Interviewer: The target is a PRD domain-containing protein, with this sequence: MPQIQFCMIEDDLDPEVVTAQTIEIINRWLTDHQITQNDVQKAMLLSHVKAMVERAKTREKLPEVDPSLFDELSEQSLMLARKTVQLFNSLPMEEAYLLAVHYEVAIAN

The starting minibinder is: SGLKLYKFLKRLFIWLVKKGYAEQLVKTVIEFIIEAKEMIEKELNISKEIKEMLDEIEEKLKNLDLDDEEELEELDKMMEEAIEKIENQ

Predicted complex (target, then binder):
Amino acid sequence: MPQIQFCMIEDDLDPEVVTAQTIEIINRWLTDHQITQNDVQKAMLLSHVKAMVERAKTREKLPEVDPSLFDELSEQSLMLARKTVQLFNSLPMEEAYLLAVHYEVAIAN
Amino acid sequence: SGLKLYKFLKRLFIWLVKKGYAEQLVKTVIEFIIEAKEMIEKELNISKEIKEMLDEIEEKLKNLDLDDEEELEELDKMMEEAIEKIENQ
């Protein structure tokens, strides 16, 4: 069960603060699974999470993706991505697909 | 494997560009393709010819004009050729 859920709209949360908190949570998960990221991967993930947090507050929709493109991603990558999206009450689970690519690259290291 | 990741990222990259996704997302996928190239080079004993192909692809990806459909199609073909050569070495 998730311990934290960000209600960006209802609680009028600051996107910069939530972005930092989300990255901290993700880094704990990566450490727990013995996954490391290089500096480029860290920067790319931060940029993606920042955009996700902004969408959680604005309700701007991520363009529709074809889920079948992501059939080859590992279950671990998809699991981490779904857990990340679940931190937000206002994000659809479709957000997990592109985020999972970040985890798949990190796992491949 | 780096090759499996490279193949997946190529398909995603082409799809995103053809669908007209935001430039920043395409640039993110390009950076991941470069990461996968480096994984291939560490994991496999690739020939100098293949390495030169991958280096040329990297330069074209970094300088890609997203509005140039001919450049995109050429790049797609170059990446498919490189993948085939790696699989057949």

Designer: All the structures and binding effects we discuss are computed predictions, not measurements.

Interviewer: The first trial is M39L. The binder's Met39, in helix 2, rests against the target's Ala108. What does leucine do?

Designer: It is expected to make little difference, so the starting sequence remains the working design. Leu39 still meets Ala108, suggesting that either nonpolar side chain serves, although the binder's Tyr21 loses touch with the target's Val65.

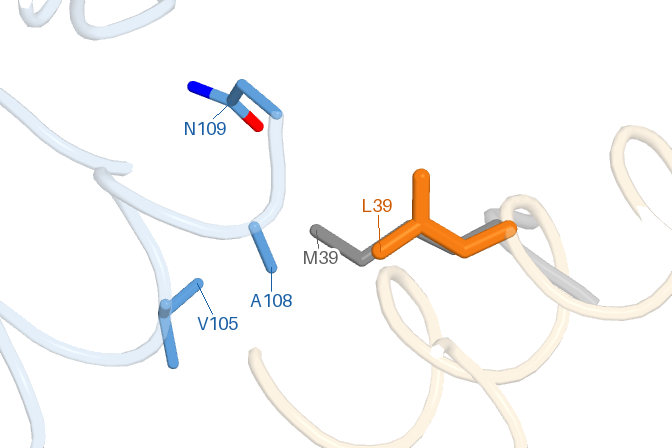
M39L beside the target's Val105, Ala108 and Asn109, with the old side chain gray, the new one orange and target residues blue. Each close-up shows one of several predicted models, with close polar atoms joined by dashes; the discussion ignores those that don't recur across predictions.

Interviewer: What about Y21F? This binder loop tyrosine lies against the target's Pro63 and Val65 and hydrogen-bonds to the backbone of Pro63 and Glu64.

Designer: That swap is expected to help, and it enters the working design. Phe21 gives up the hydrogen bonds and sits against the target's Pro63 and Leu98. A plain aromatic ring may suit this nonpolar patch better than one tethered by a hydroxyl.

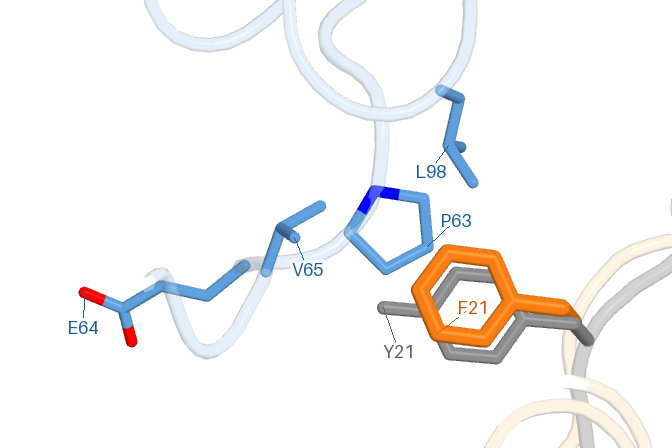
Y21F with the target's Pro63, Glu64, Val65 and Leu98.

Interviewer: D67N changes a binder loop aspartate that has no lasting contact with the target. Does it matter?

Designer: No real change is expected, and the swap is left out. Asn67 also stays clear of the target, which probably explains why removing the charge has so little effect.

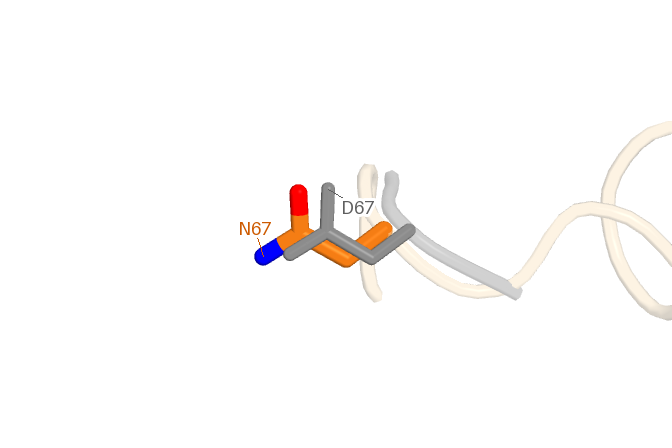
D67N, with no target residue near enough to draw.

Interviewer: In helix 2, the binder's Phe32 touches the target's Met44, Val101, His102 and Val105. How does F32I fare?

Designer: It is expected to hurt badly, so Phe32 stays. Isoleucine keeps Met44 and Val105 but loses Val101 and His102. Being hydrophobic is apparently insufficient here: the site seems to need the breadth of the ring.

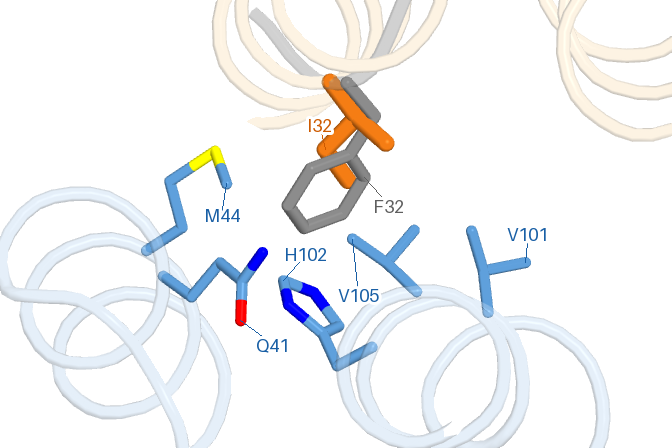
F32I among the target's Gln41, Met44, Val101, His102 and Val105.

Interviewer: And L9Y/E35G? The binder's Leu9, in helix 1, grazes the target's Val101, while its Glu35, in helix 2, hydrogen-bonds to the target's Asn38 and Gln41.

Designer: Together they are expected to hurt severely, and neither is kept. The binder cannot be placed reliably on the target, so its new contacts are unknown. Tyrosine might crowd the interface, and glycine removes a hydrogen-bonding side chain and may loosen the helix. Either could be responsible.

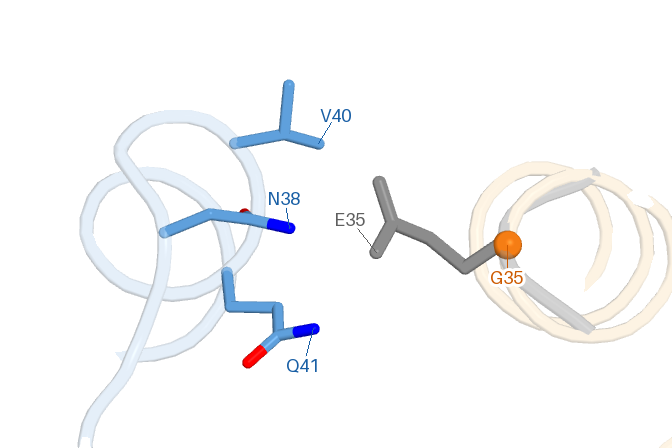
E35G, with the variant laid onto the earlier design's pose, near the target's Asn38, Val40 and Gln41.

Interviewer: L9W changes only that leucine at the edge of the target's Val101. What happens?

Designer: This is also expected to hurt greatly, and Leu9 stays. Trp9 reaches the target's Val101, Glu104 and Val105, and new contacts appear elsewhere, including a salt bridge from binder Lys4 to target Glu72. But the binder's Leu5 loses Val105, and its Phe8 and Leu12 lose Val101. The bulky ring probably displaces its neighbors along helix 1.

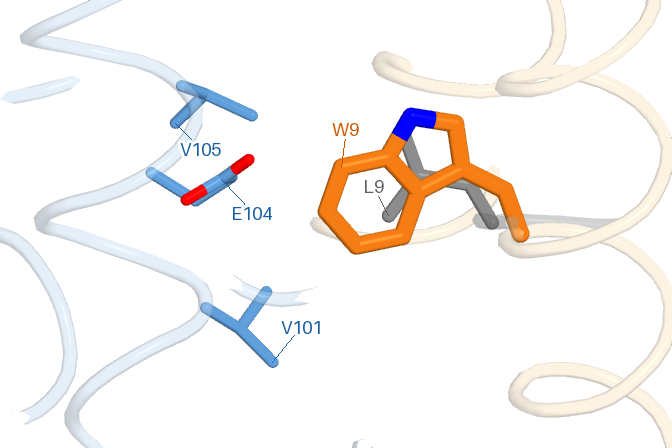
L9W with the target's Val101, Glu104 and Val105.

Interviewer: The binder's Thr28, in helix 2, leans on the target's Met44. What does T28N bring?

Designer: Asparagine is expected to hurt, so it is dropped. It still touches Met44, and the contacts don't explain the loss. Possibly its polar amide is costly to bury beside methionine.

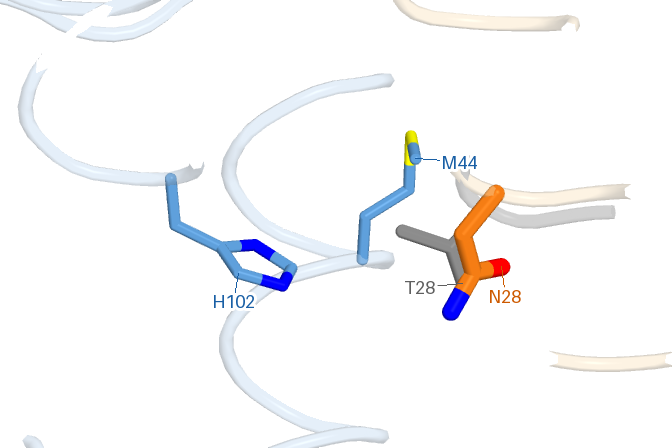
T28N beside the target's Met44 and His102.

Interviewer: Q24Y/E35Q changes two helix 2 residues. Gln24 just brushes the target's Ser47, and Glu35 has those hydrogen bonds to Asn38 and Gln41. What is the prediction?

Designer: The pair is expected to help, and both join Phe21 in the working design. Tyr24 lies against the target's Ala51 and hydrogen-bonds to its Arg55. Gln35 preserves the bonds to Asn38 and Gln41 and also nestles against Gln41. The gain could come from the ring's reach, the neutral amide's fit, or both.

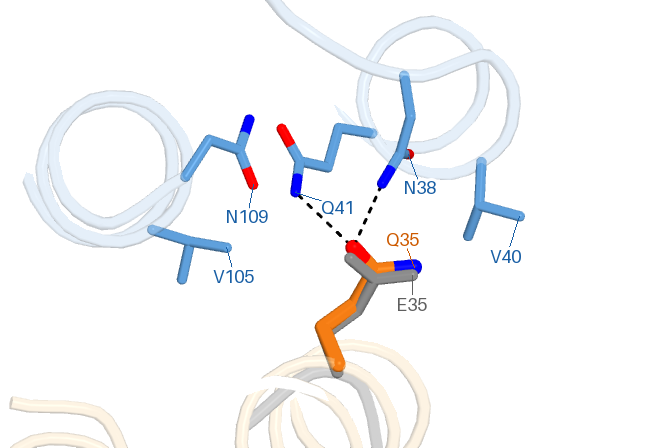
E35Q with the target's Asn38, Val40, Gln41, Val105 and Asn109.

Interviewer: How about F8I/L16P, in helix 1? Phe8 contacts the target's Phe70, Leu73 and Val101, while Leu16 only skims its Leu98.

Designer: They are expected to hurt a great deal, and both are discarded. Ile8 meets the target's Glu72 instead of that hydrophobic cluster, and Pro16 has no persistent contact. The binder's Arg11 trades its salt bridge with Glu72 for contacts with the target's Ser68 and Leu69. Proline may distort the helix, but its effect can't be separated from losing the ring.

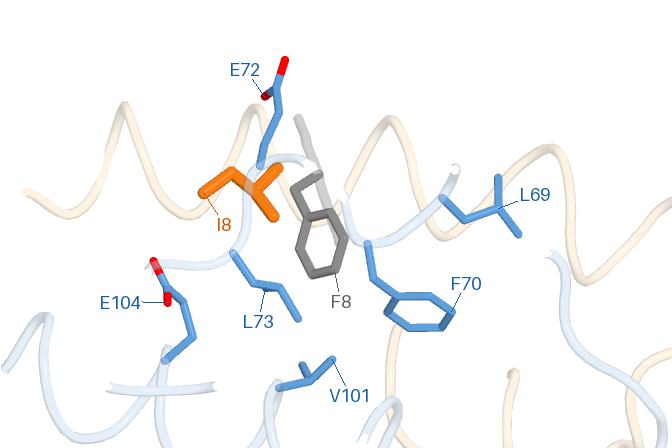
F8I near the target's Leu69, Phe70, Glu72, Leu73 and Val101.

Interviewer: In helix 2, the binder's Leu25 touches the target's Leu98, and Thr28 still rests on Met44. What comes of L25I/T28S?

Designer: These swaps are expected to help, and the working design takes both. Ile25 and Ser28 keep the same partners, while the binder's Tyr24 gains contact with the target's His48. The reshaped side chains may let the helix settle more snugly, though neither can be credited alone.

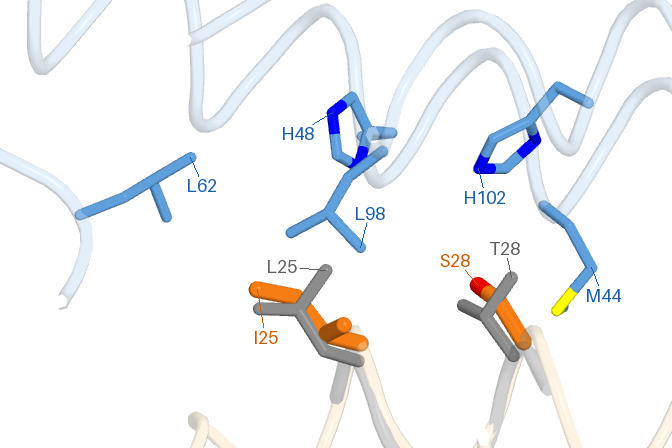
L25I/T28S with the target's Met44, His48, Leu62, Leu98 and His102.

Interviewer: Suppose that new serine against the target's Met44 becomes isoleucine, S28I?

Designer: Predicted binding is about the same, so Ser28 stays. Ile28 reaches the target's His48 and His102 as well as Met44, but the binder's Tyr24 loses His48. The gains and losses may cancel: touching more of the target need not improve a design.

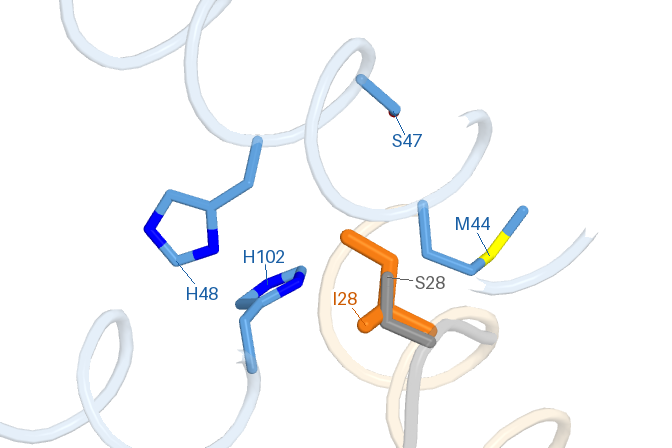
S28I among the target's Met44, Ser47, His48 and His102.

Interviewer: L12S/E31K involves both of these helices. Leu12 sits against the target's Phe70 and Val101, and Glu31 against its Val40 and Met44. How does that trial go?

Designer: It is expected to hurt sharply, and the working design is unchanged. Ser12 scarcely reaches Phe70, and Lys31 keeps only Met44. The binder's Tyr24 and Ser28 also lose the target's His48 and Met44, respectively. A small polar residue on a hydrophobic patch is a plausible cause, but the charge reversal may contribute.

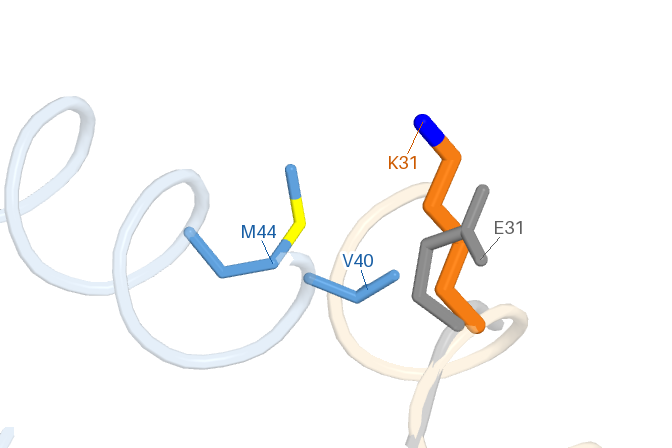
E31K beside the target's Val40 and Met44.

Interviewer: What of L5Q/K27R? Leu5, in helix 1, meets the target's Val105, and Lys27, in helix 2, has only glancing contact with its Met44.

Designer: The pair is expected neither to help nor to hurt, and isn't carried forward. Gln5 lightly brushes the target's Glu104, Val105 and Ala108, while Arg27 stays at the fringe of Met44. Both positions probably lie on the rim, where polar side chains can remain in water.

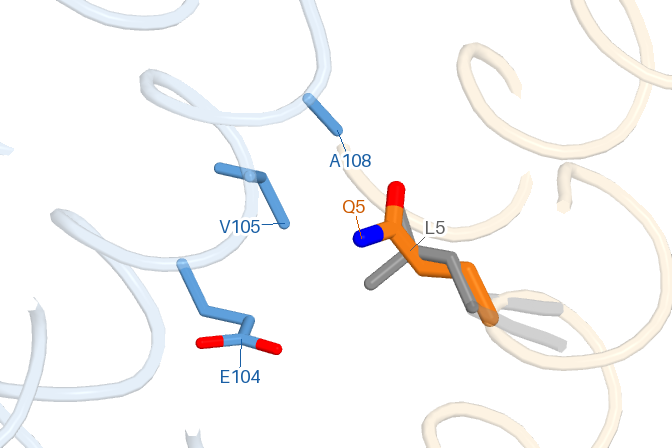
L5Q with the target's Glu104, Val105 and Ala108.

Interviewer: Now take F21Y/Y24V. In the working design, Phe21 touches the target's Pro63, Val65 and Leu98, and Tyr24 engages its His48, Ala51 and Arg55.

Designer: This combination is expected to hurt, so Phe21 and Tyr24 remain. Tyr21 hydrogen-bonds to the target's Glu64 backbone but leaves Leu98, and Val24 makes no stable contact, probably because it is too short. That agrees with the earlier preference for phenylalanine at 21, although each swap's share is unknown.

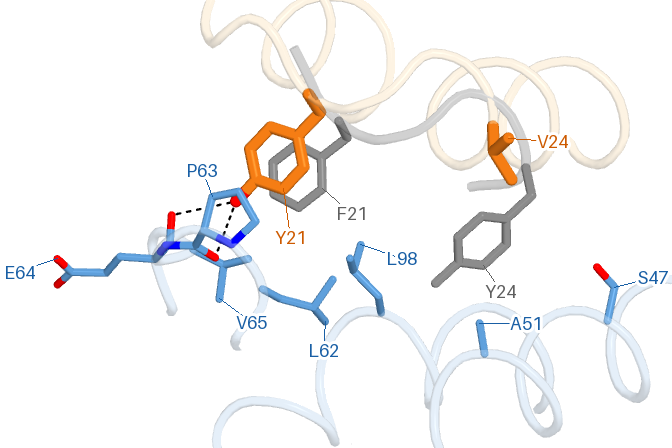
F21Y/Y24V near the target's Ser47, Ala51, Pro63, Glu64, Val65 and Leu98.

Interviewer: And F32H/M39F? The binder's Phe32 spans the target's Met44, Val101, His102 and Val105, with Met39 farther along helix 2 on the target's Ala108.

Designer: The swaps are expected to hurt and are set aside. His32 holds only His102 and Val105, while Phe39 adds the target's Asn109. The binder's Tyr24 also loses the target's His48. A smaller, more polar ring at 32 may cover the nonpolar surface poorly, though Phe39 could play a part.

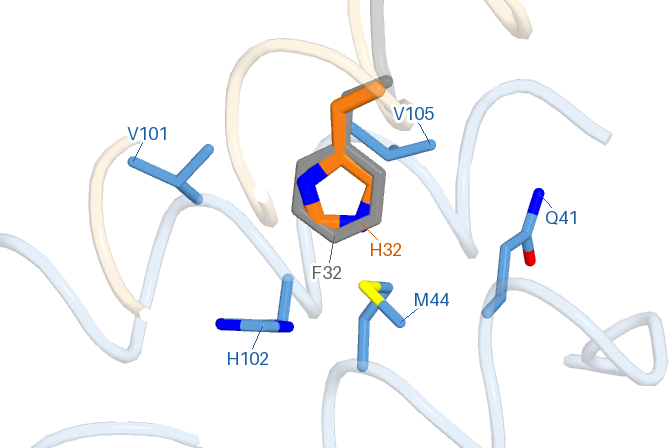
F32H among the target's Gln41, Met44, Val101, His102 and Val105.

Interviewer: The binder's Phe8 now lies against the target's Leu73 and Val101. What does F8M do?

Designer: It is expected to leave binding much as it is, and Phe8 is retained. Met8 keeps only Leu73, and the binder's Arg11 loses its salt bridge to the target's Glu72. New contacts elsewhere, such as binder Leu12 with target Leu98, may compensate. A flexible nonpolar chain can apparently stand in for this ring.

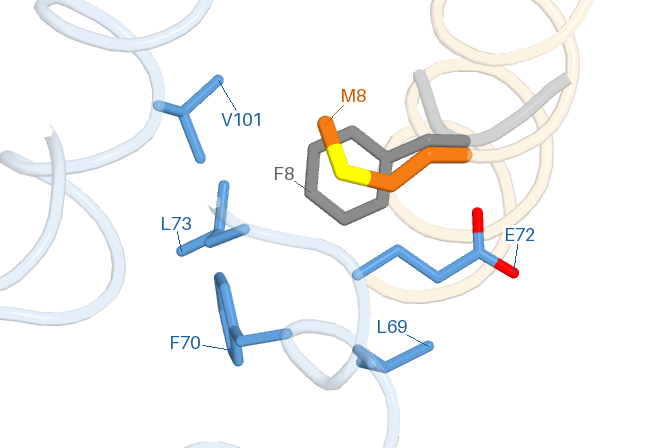
F8M with the target's Leu69, Phe70, Glu72, Leu73 and Val101.

Interviewer: Which design comes out best overall?

Designer: The one carrying Y21F/Q24Y/L25I/T28S/E35Q. Together these swaps are expected to help greatly relative to the start, and the interface is modelled with confidence. Its sequence is: SGLKLYKFLKRLFIWLVKKGFAEYIVKSVIEFIIQAKEMIEKELNISKEIKEMLDEIEEKLKNLDLDDEEELEELDKMMEEAIEKIENQ

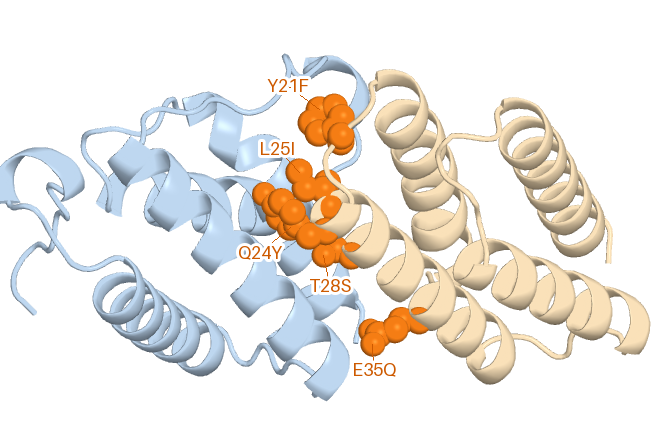
The whole final complex, with the target pale blue, the binder pale orange and side chains that differ from the start as orange spheres.

Interviewer: So what does this target want from a binder?

Designer: The predictions favor a hydrophobic center over the target's Met44, Phe70, Leu73, Leu98, Val101 and Val105. On the binder, that means phenylalanine at 32 and 21, a sizable nonpolar residue at 8, and probably leucine at 12. Around it, they favor Tyr24 paired with Gln35, offering hydrogen bonds to the target's Arg55, Asn38 and Gln41, and Ile25 paired with Ser28. The binder's Trp15 covers the target's Val65, Asp66 and Leu69, and its Arg11 pairs with Glu72, though neither is varied here.

Binder positions 5, 27, 39 and 67 appear to tolerate some change. The predictions disfavor tryptophan at 9, asparagine at 28 and a smaller side chain at 32. With less certainty, because the swaps come in pairs, they also argue against proline or glycine within the contacting helices, a short side chain at 12 or 24, and lysine at 31.